Side chains at the interface of a minibinder and a YgjP-like domain

The target is a YgjP-like metallopeptidase domain-containing protein from Spirosoma endophyticum.

Target sequence: MSKRWGSCTRTNAIILNPDLIKLPYTLIDYVIVHELCHTKVKSHAKEFWAELSHYMPNWRELDEWLSRYRV

The binder is a helical miniprotein of 79 residues.

Starting sequence: SEEAVLERLRSRARAAARAGDRRALDRVEGDQVRFFIRLYLRRNGGSRISLAERRRFLERFDRERTRLLREAEEILRRQ

Co-folded model of the target and the binder:
Amino acid sequence: MSKRWGSCTRTNAIILNPDLIKLPYTLIDYVIVHELCHTKVKSHAKEFWAELSHYMPNWRELDEWLSRYRV
Amino acid sequence: SEEAVLERLRSRARAAARAGDRRALDRVEGDQVRFFIRLYLRRNGGSRISLAERRRFLERFDRERTRLLREAEEILRRQ
């Protein structure tokens, strides 16, 4: 899901899809913080969601909202 | 200031490298990421900034991360 809007490489480079500008600002922020968290936790294991929820406790709602947008 | 925080992180990374303490170095890297996440949300959360401005923020993060790791690596190489 977030991979369509942004990605984090093995070397921690963060790449943003130019179409990101079409999203509401709240979802743009979600994508960016999500990818920043990947610089420390590559998988979507419990540690990743714990880290993300520290900054964005409503991440599940944001992720569901983001899923309704097409790249 | 932001520069003071970044310098303190680099100083901690250099100290961890001198001690050969990989766990301490990993903690400093994590603290740097957390600093940038909080900085992003404080300054840009919900903000009408351009994609270019968002990319510049991420480029700054990448430069600071690279600098921190390079300084630590140089110390490890000398030892």
């Amino acid at each position: 899901m977030s991979k369509r809007w942004g990605s984090c490489t093995r070397t921690n480079a963060i790449i943003l899809n130019p179409d990101l500008i079409k999203l509401p600002y709240t979802l743009i922020d979600y994508v960016i913080v999500h990818e920043l968290c990947h610089t420390k936790v590559k998988s979507h294991a419990k540690e990743f969601w714990a880290e993300l929820s520290h900054y964005m406790p409503n991440w599940r709602e944001l992720d569901e909202w983001l899923s309704r947008y097409r790249v | 200031s932001e520069e003071a925080v970044l310098e303190r992180l680099r100083s901690r990374a250099r100290a961890a490298a001198r001690a050969g303490d990989r766990r301490a170095l990993d903690r400093v890297e994590g603290d740097q990421v957390r600093f940038f996440i909080r900085l992003y949300l404080r300054r840009n959360g919900g903000s009408r900034i351009s994609l270019a401005e968002r990319r510049r923020f991420l480029e700054r993060f990448d430069r600071e991360r690279t600098r921190l790791l390079r300084e630590a690596e140089e110390i490890l190489r000398r030892q």

The target's site combines a strand carrying Ile14 and Leu16 with helical surfaces carrying Ile21, Ile32, Val33, Leu36 and Tyr55. Its Asp29, Lys40 and His54 offer polar partners. The binder meets it with helices 2 and 3 and the loop between them.

All structures here are computed, and every effect on binding is a judgment drawn from a modelled interface, not a measurement. Substitutions are always in the binder, and each mutant is compared with the baseline, the best design so far.

1. Leu41Asn and Arg54Lys alter helices 2 and 3. Leu41 rests on target Val33 and Tyr55, while Arg54 lies against target Ile28 and Ile32 and forms a salt bridge with Asp29. If tested, this mutant should come out far behind the baseline. It has no reliable modelled placement, so its contacts are unknown. Either a polar amide on a hydrophobic patch or an altered salt bridge could be responsible.

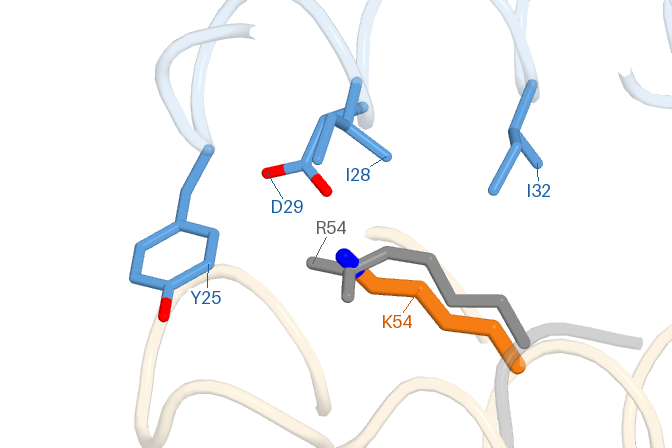
Arg54Lys, laid onto the earlier pose near target Tyr25, Ile28, Asp29 and Ile32, with the old side chain gray, the new one orange and target residues blue. In every panel, a dashed line is a polar contact in that particular model; the text follows the consensus of the predictions, so the two can differ.

2. Tyr40Ala and Phe61Tyr change two aromatics. Tyr40, in helix 2, hydrogen-bonds to target Asp29 and covers Ile32 and Val33; Phe61, in helix 3, meets target Leu36 and Thr39. The mutant is predicted to perform much worse than the baseline. Its position on the target is uncertain. Losing the tyrosine ring is a plausible cause, though the added hydroxyl at 61 may also matter.

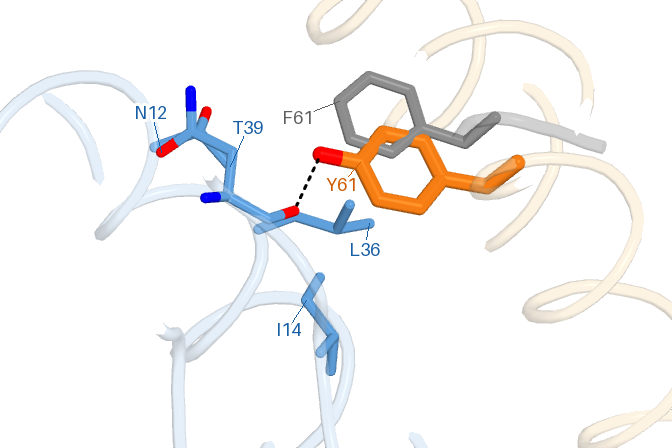
Phe61Tyr with target Asn12, Ile14, Leu36 and Thr39.

3. Arg34Lys and Arg65Glu replace a salt bridge partner of target Glu51 in helix 2 and a neighbor of target Asn12 in helix 3. With both, predicted binding holds steady. Lys34 sits near the like-charged target Lys40, while Glu65 hydrogen-bonds to Asn12. Either neither arginine matters much, or the effects cancel.

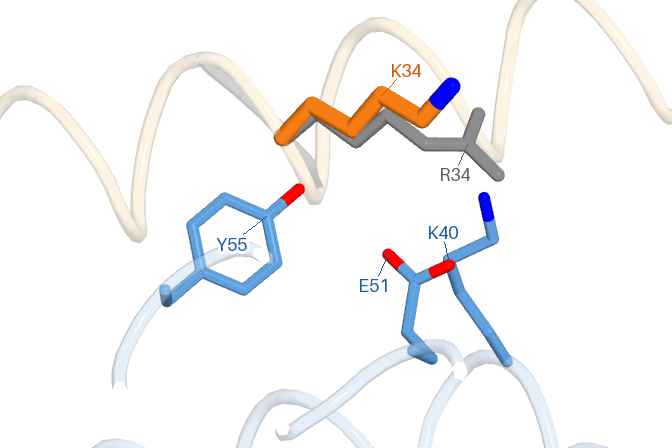
Arg34Lys with target Lys40, Glu51 and Tyr55.

4. Asn44Asp changes a helix 2 residue that grazes target Asp29, and Leu51Phe a helix 3 residue seated on target Pro18 and Ile21. Together they shift modelled binding sharply for the worse. The binder moves: Phe51 lands on target Leu36, Cys37 and Tyr55, and binder Arg34 and Arg38 lose their contacts. The ring may not fit the leucine's place, or Asp44 may be repelled by target Asp29.

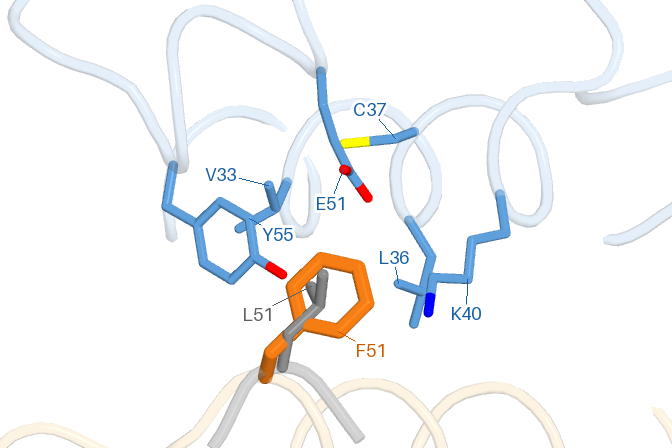
Leu51Phe, with the old binder laid onto the new pose, near target Val33, Leu36, Cys37, Lys40, Glu51 and Tyr55.

5. Arg54Leu removes the partner of target Asp29, and Leu58Met replaces a helix 3 leucine touching target Ile14, Leu16 and Leu36. This mutant should finish well behind the baseline. Leu54 reaches target Leu16 and Ile32 but cannot form the salt bridge, and Met58 keeps only Ile14. Binder Arg55 also loses its hydrogen bond to the target strand. Hydrophobicity alone seems insufficient here.

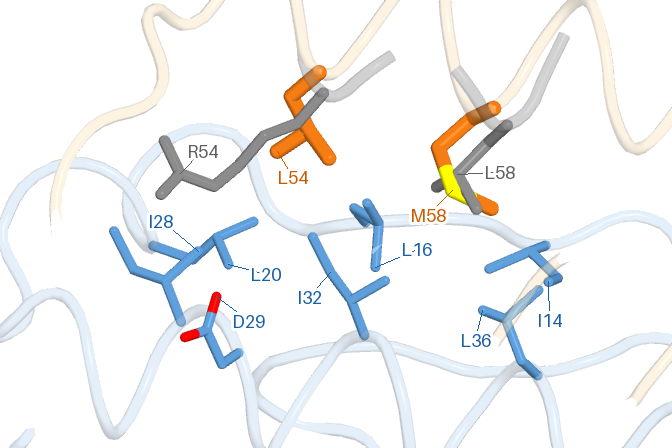
Arg54Leu and Leu58Met with target Ile14, Leu16, Leu20, Ile28, Asp29, Ile32 and Leu36.

6. Arg65Gln changes only the residue beside target Asn12. Its computed performance is on par with the baseline. Gln65 keeps that contact and adds a hydrogen bond, which probably earns little at an edge where water can do the same job.

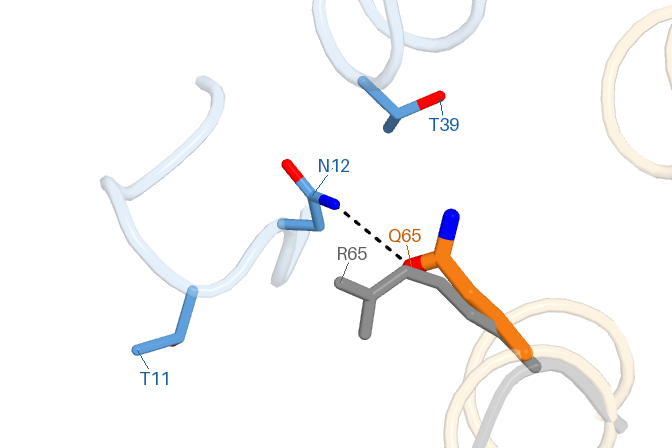
Arg65Gln with target Thr11, Asn12 and Thr39.

7. Arg38Glu reverses the charge of a helix 2 residue that hydrogen-bonds to target His54 and leans on Tyr55. Predicted binding improves, and this becomes the baseline. Glu38 keeps the Tyr55 contact, but the hydrogen bond goes, as does binder Arg34's salt bridge. The contacts do not explain the gain; perhaps this arginine-rich helix benefits from less positive charge.

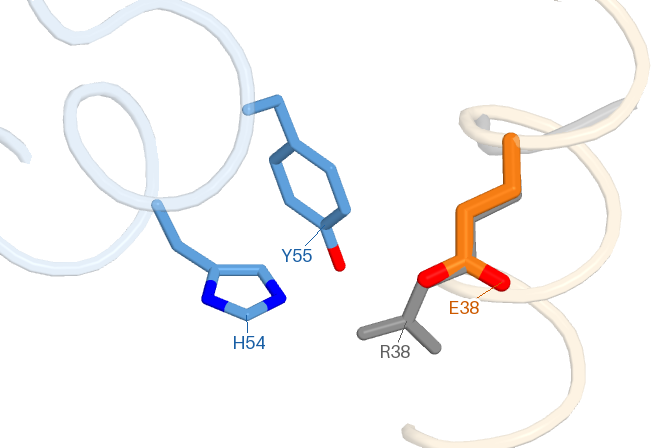
Arg38Glu with target His54 and Tyr55.

8. Gly46Trp replaces a loop glycine whose backbone hydrogen-bonds to target Asp29, and Arg65Tyr changes the neighbor of target Asn12. The pair shifts predicted binding very unfavorably. Trp46 finds no lasting partner and the backbone bond disappears, while Tyr65 hydrogen-bonds to Asn12. Glycine allows backbone angles that other residues resist, so its loss is the likelier cause, though it is not isolated.

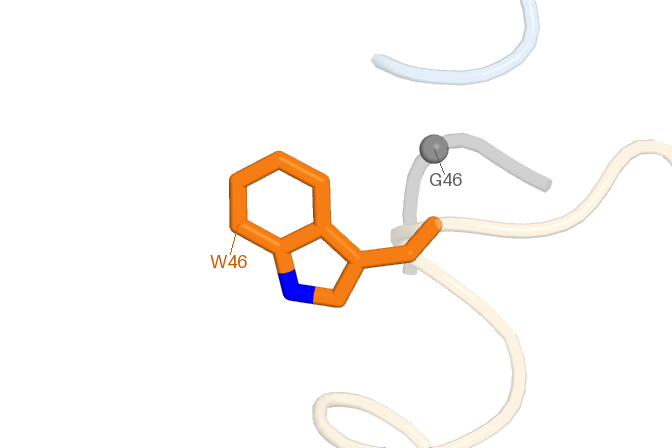
Gly46Trp, with the old binder laid onto the new pose and no target residue close enough to draw.

9. Arg34Glu changes an arginine that now hydrogen-bonds to target His54 and touches Tyr55, while Ile49Ala trims a loop residue with no stable target contact. In a test, this mutant should come out ahead, and both substitutions are carried forward. Glu34 stays on Tyr55, Ala49 brushes target Tyr25, and binder Leu58 gains target Ile32. Reduced positive charge or a resettled loop could each account for it.

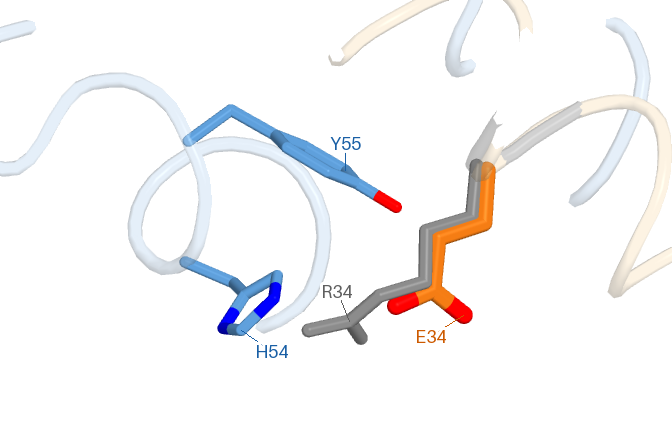
Arg34Glu with target His54 and Tyr55.

10. Tyr40Trp enlarges the ring over target Asp29, Ile32 and Val33, and Leu51Met changes the leucine on target Ile21. The mutant fares far worse than the baseline in the model. Trp40 still hydrogen-bonds to Asp29 but loses Val33, and Met51 only skims Ile21. Both replacements appear to fit less closely.

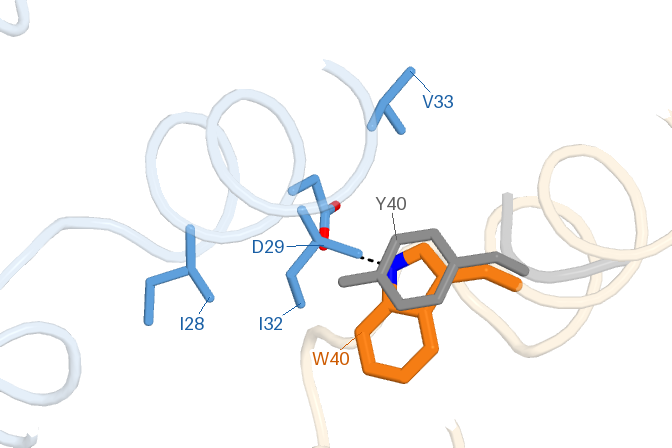
Tyr40Trp with target Ile28, Asp29, Ile32 and Val33.

11. Ala49Glu adds charge at a glancing contact with target Tyr25, and Leu51Val shortens the side chain on target Ile21. Predicted binding weakens. Both contacts persist, although binder Ser47 leaves Tyr25. Valine's shorter reach and poorer fit to a helix may contribute, as may the new loop charge.

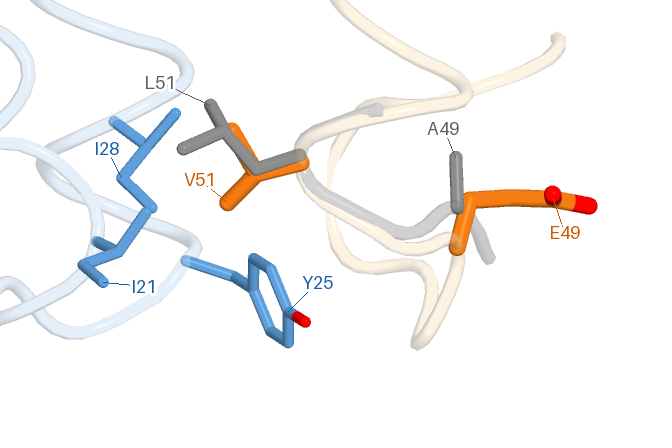
Leu51Val and Ala49Glu with target Ile21, Tyr25 and Ile28.

12. Ser47Ala changes a loop residue against target Tyr25, and Leu51Ala cuts back the one against target Ile21. They move computed binding steeply downward. Ala47 holds its contact, but Ala51 hardly reaches Ile21, and binder Leu58 loses target Ile32 and Leu36. This suggests that Leu51 helps seat helix 3.

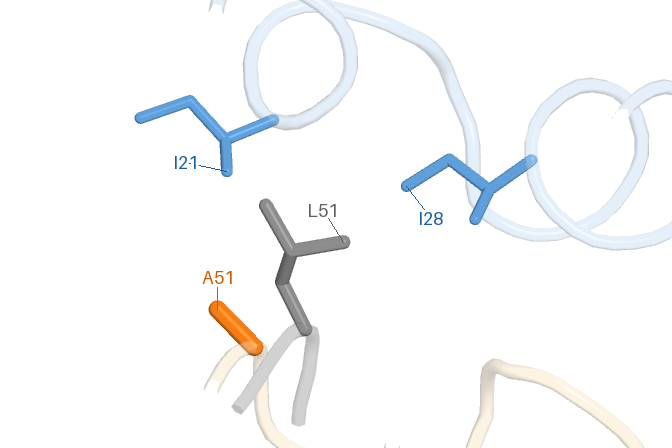
Leu51Ala with target Ile21 and Ile28.

13. Gly30Ser and Asn44Phe alter helix 2 residues that just reach target Lys40 and Asp29, respectively. The mutant is expected to outperform the baseline, and both substitutions are kept. Ser30 hydrogen-bonds to Lys40, Phe44 remains marginal, and binder Arg48 takes over from Ser47 on target Tyr25, adding a backbone hydrogen bond. The serine offers a plausible explanation, but either change could be responsible.

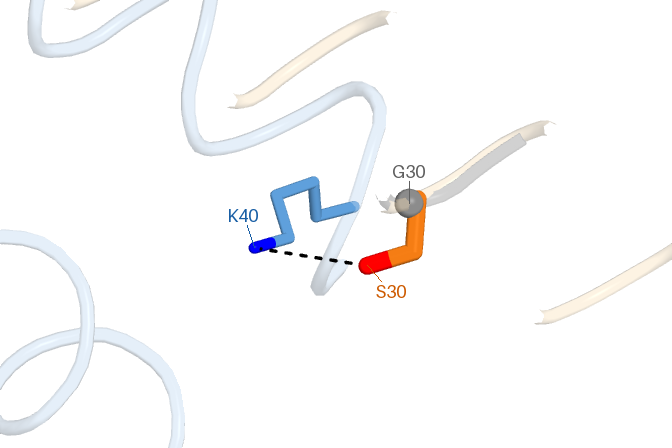
Gly30Ser with target Lys40.

14. Arg55Lys changes a helix 3 residue hydrogen-bonded to the backbone of target Leu16, and Leu58Ile reshapes the contact with target Ile14, Leu16, Ile32 and Leu36. If tested, the mutant should be level with the baseline, which stays. Lys55 loses the bond, and Ile58 keeps its partners except Leu16. Close contact with Leu16 seems dispensable while the rest of the patch is covered.

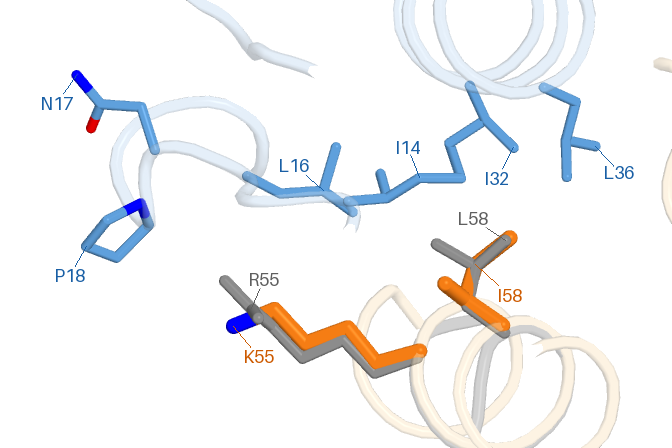
Leu58Ile and Arg55Lys with target Ile14, Leu16, Asn17, Pro18, Ile32 and Leu36.

15. Leu51Ala and Phe61Leu shrink residues that sit, respectively, on target Leu20 and Ile21 and on target Leu36 and Thr39. The mutant's predicted performance is far below the baseline. Ala51 retains only Ile21, Leu61 makes no consistent contact, and binder Glu34 and Glu38 leave target Tyr55. Helix 3 probably needs bulk at one or both positions.

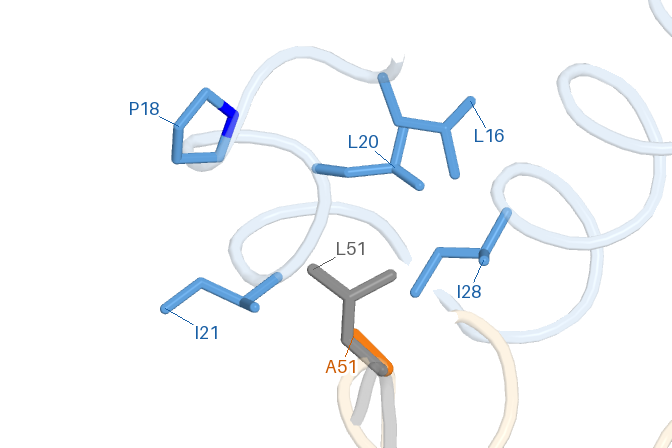
Leu51Ala with target Leu16, Pro18, Leu20, Ile21 and Ile28.

16. Arg22Leu, in helix 2, and Glu59Asp, in helix 3, change residues without persistent target contacts. Modelled binding stays about the same. Neither replacement engages the target, which likely explains the result, and binder Arg55 merely moves its hydrogen bond from the backbone of target Leu16 to that of Ile14.

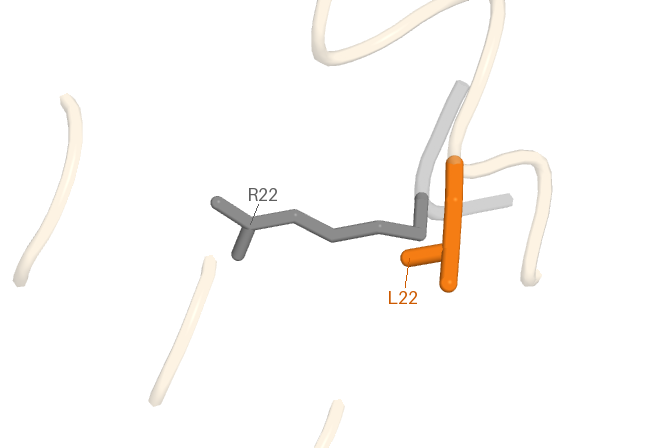
Arg22Leu, with no target residue close enough to draw.

17. Arg65Gln returns in the current baseline, where Arg65 touches target Asn12 and hydrogen-bonds to the backbone of Thr11. It leaves predicted binding where it was. Gln65 loses both contacts, while binder Phe61 gains target Ile14. Position 65 again appears to contribute little.

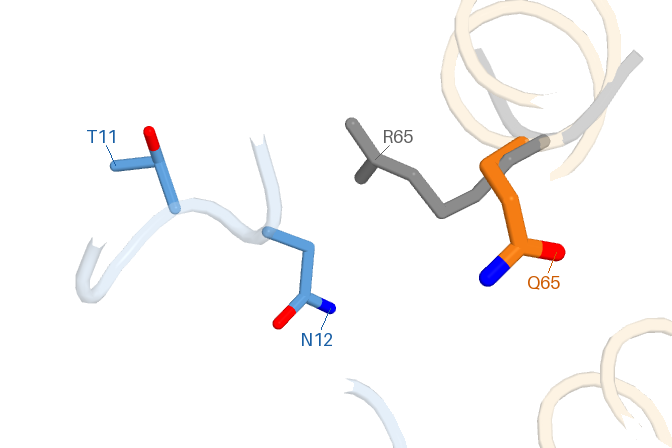
Arg65Gln with target Thr11 and Asn12.

The best design is mutant 13, which carries Gly30Ser, Arg34Glu, Arg38Glu, Asn44Phe and Ile49Ala. Its interface is modelled with confidence, and it is predicted to bind far better than the starting design.

Final sequence: SEEAVLERLRSRARAAARAGDRRALDRVESDQVEFFIELYLRRFGGSRASLAERRRFLERFDRERTRLLREAEEILRRQ

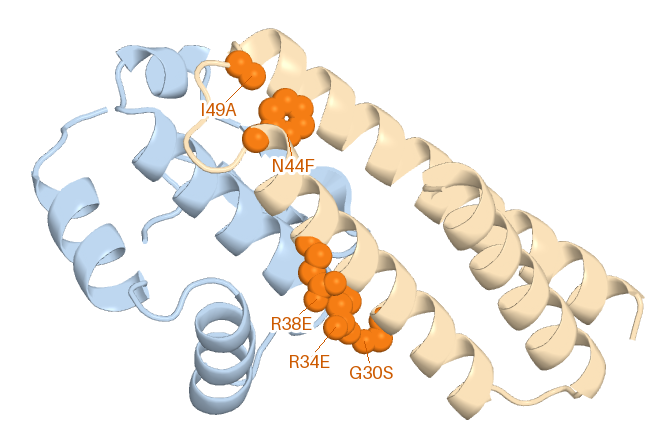
The final complex, with the target pale blue, the binder pale orange and side chains that differ from the start shown as orange spheres.

The predictions favor a closely fitted hydrophobic center: binder Ile37 and Leu41 over target Leu36, Tyr55 and Val33, Leu51 on target Leu20 and Ile21, leucine or isoleucine at 58 on target Ile14, Ile32 and Leu36, and Phe61 on target Leu36 and Thr39. They also favor surrounding target Asp29 with the binder's Tyr40, Arg54 and Gly46 backbone. Most of this evidence comes from paired substitutions, so individual contributions remain uncertain.

At the rim, the predictions prefer glutamate to arginine at binder position 38. They also favor Glu34 together with Ala49, and Ser30, facing target Lys40, together with Phe44. Position 65 accepts arginine, glutamine or glutamate. The changes to avoid are resizing Tyr40, Leu51 or Phe61, making position 41 polar, replacing Arg54, and putting bulk at Gly46.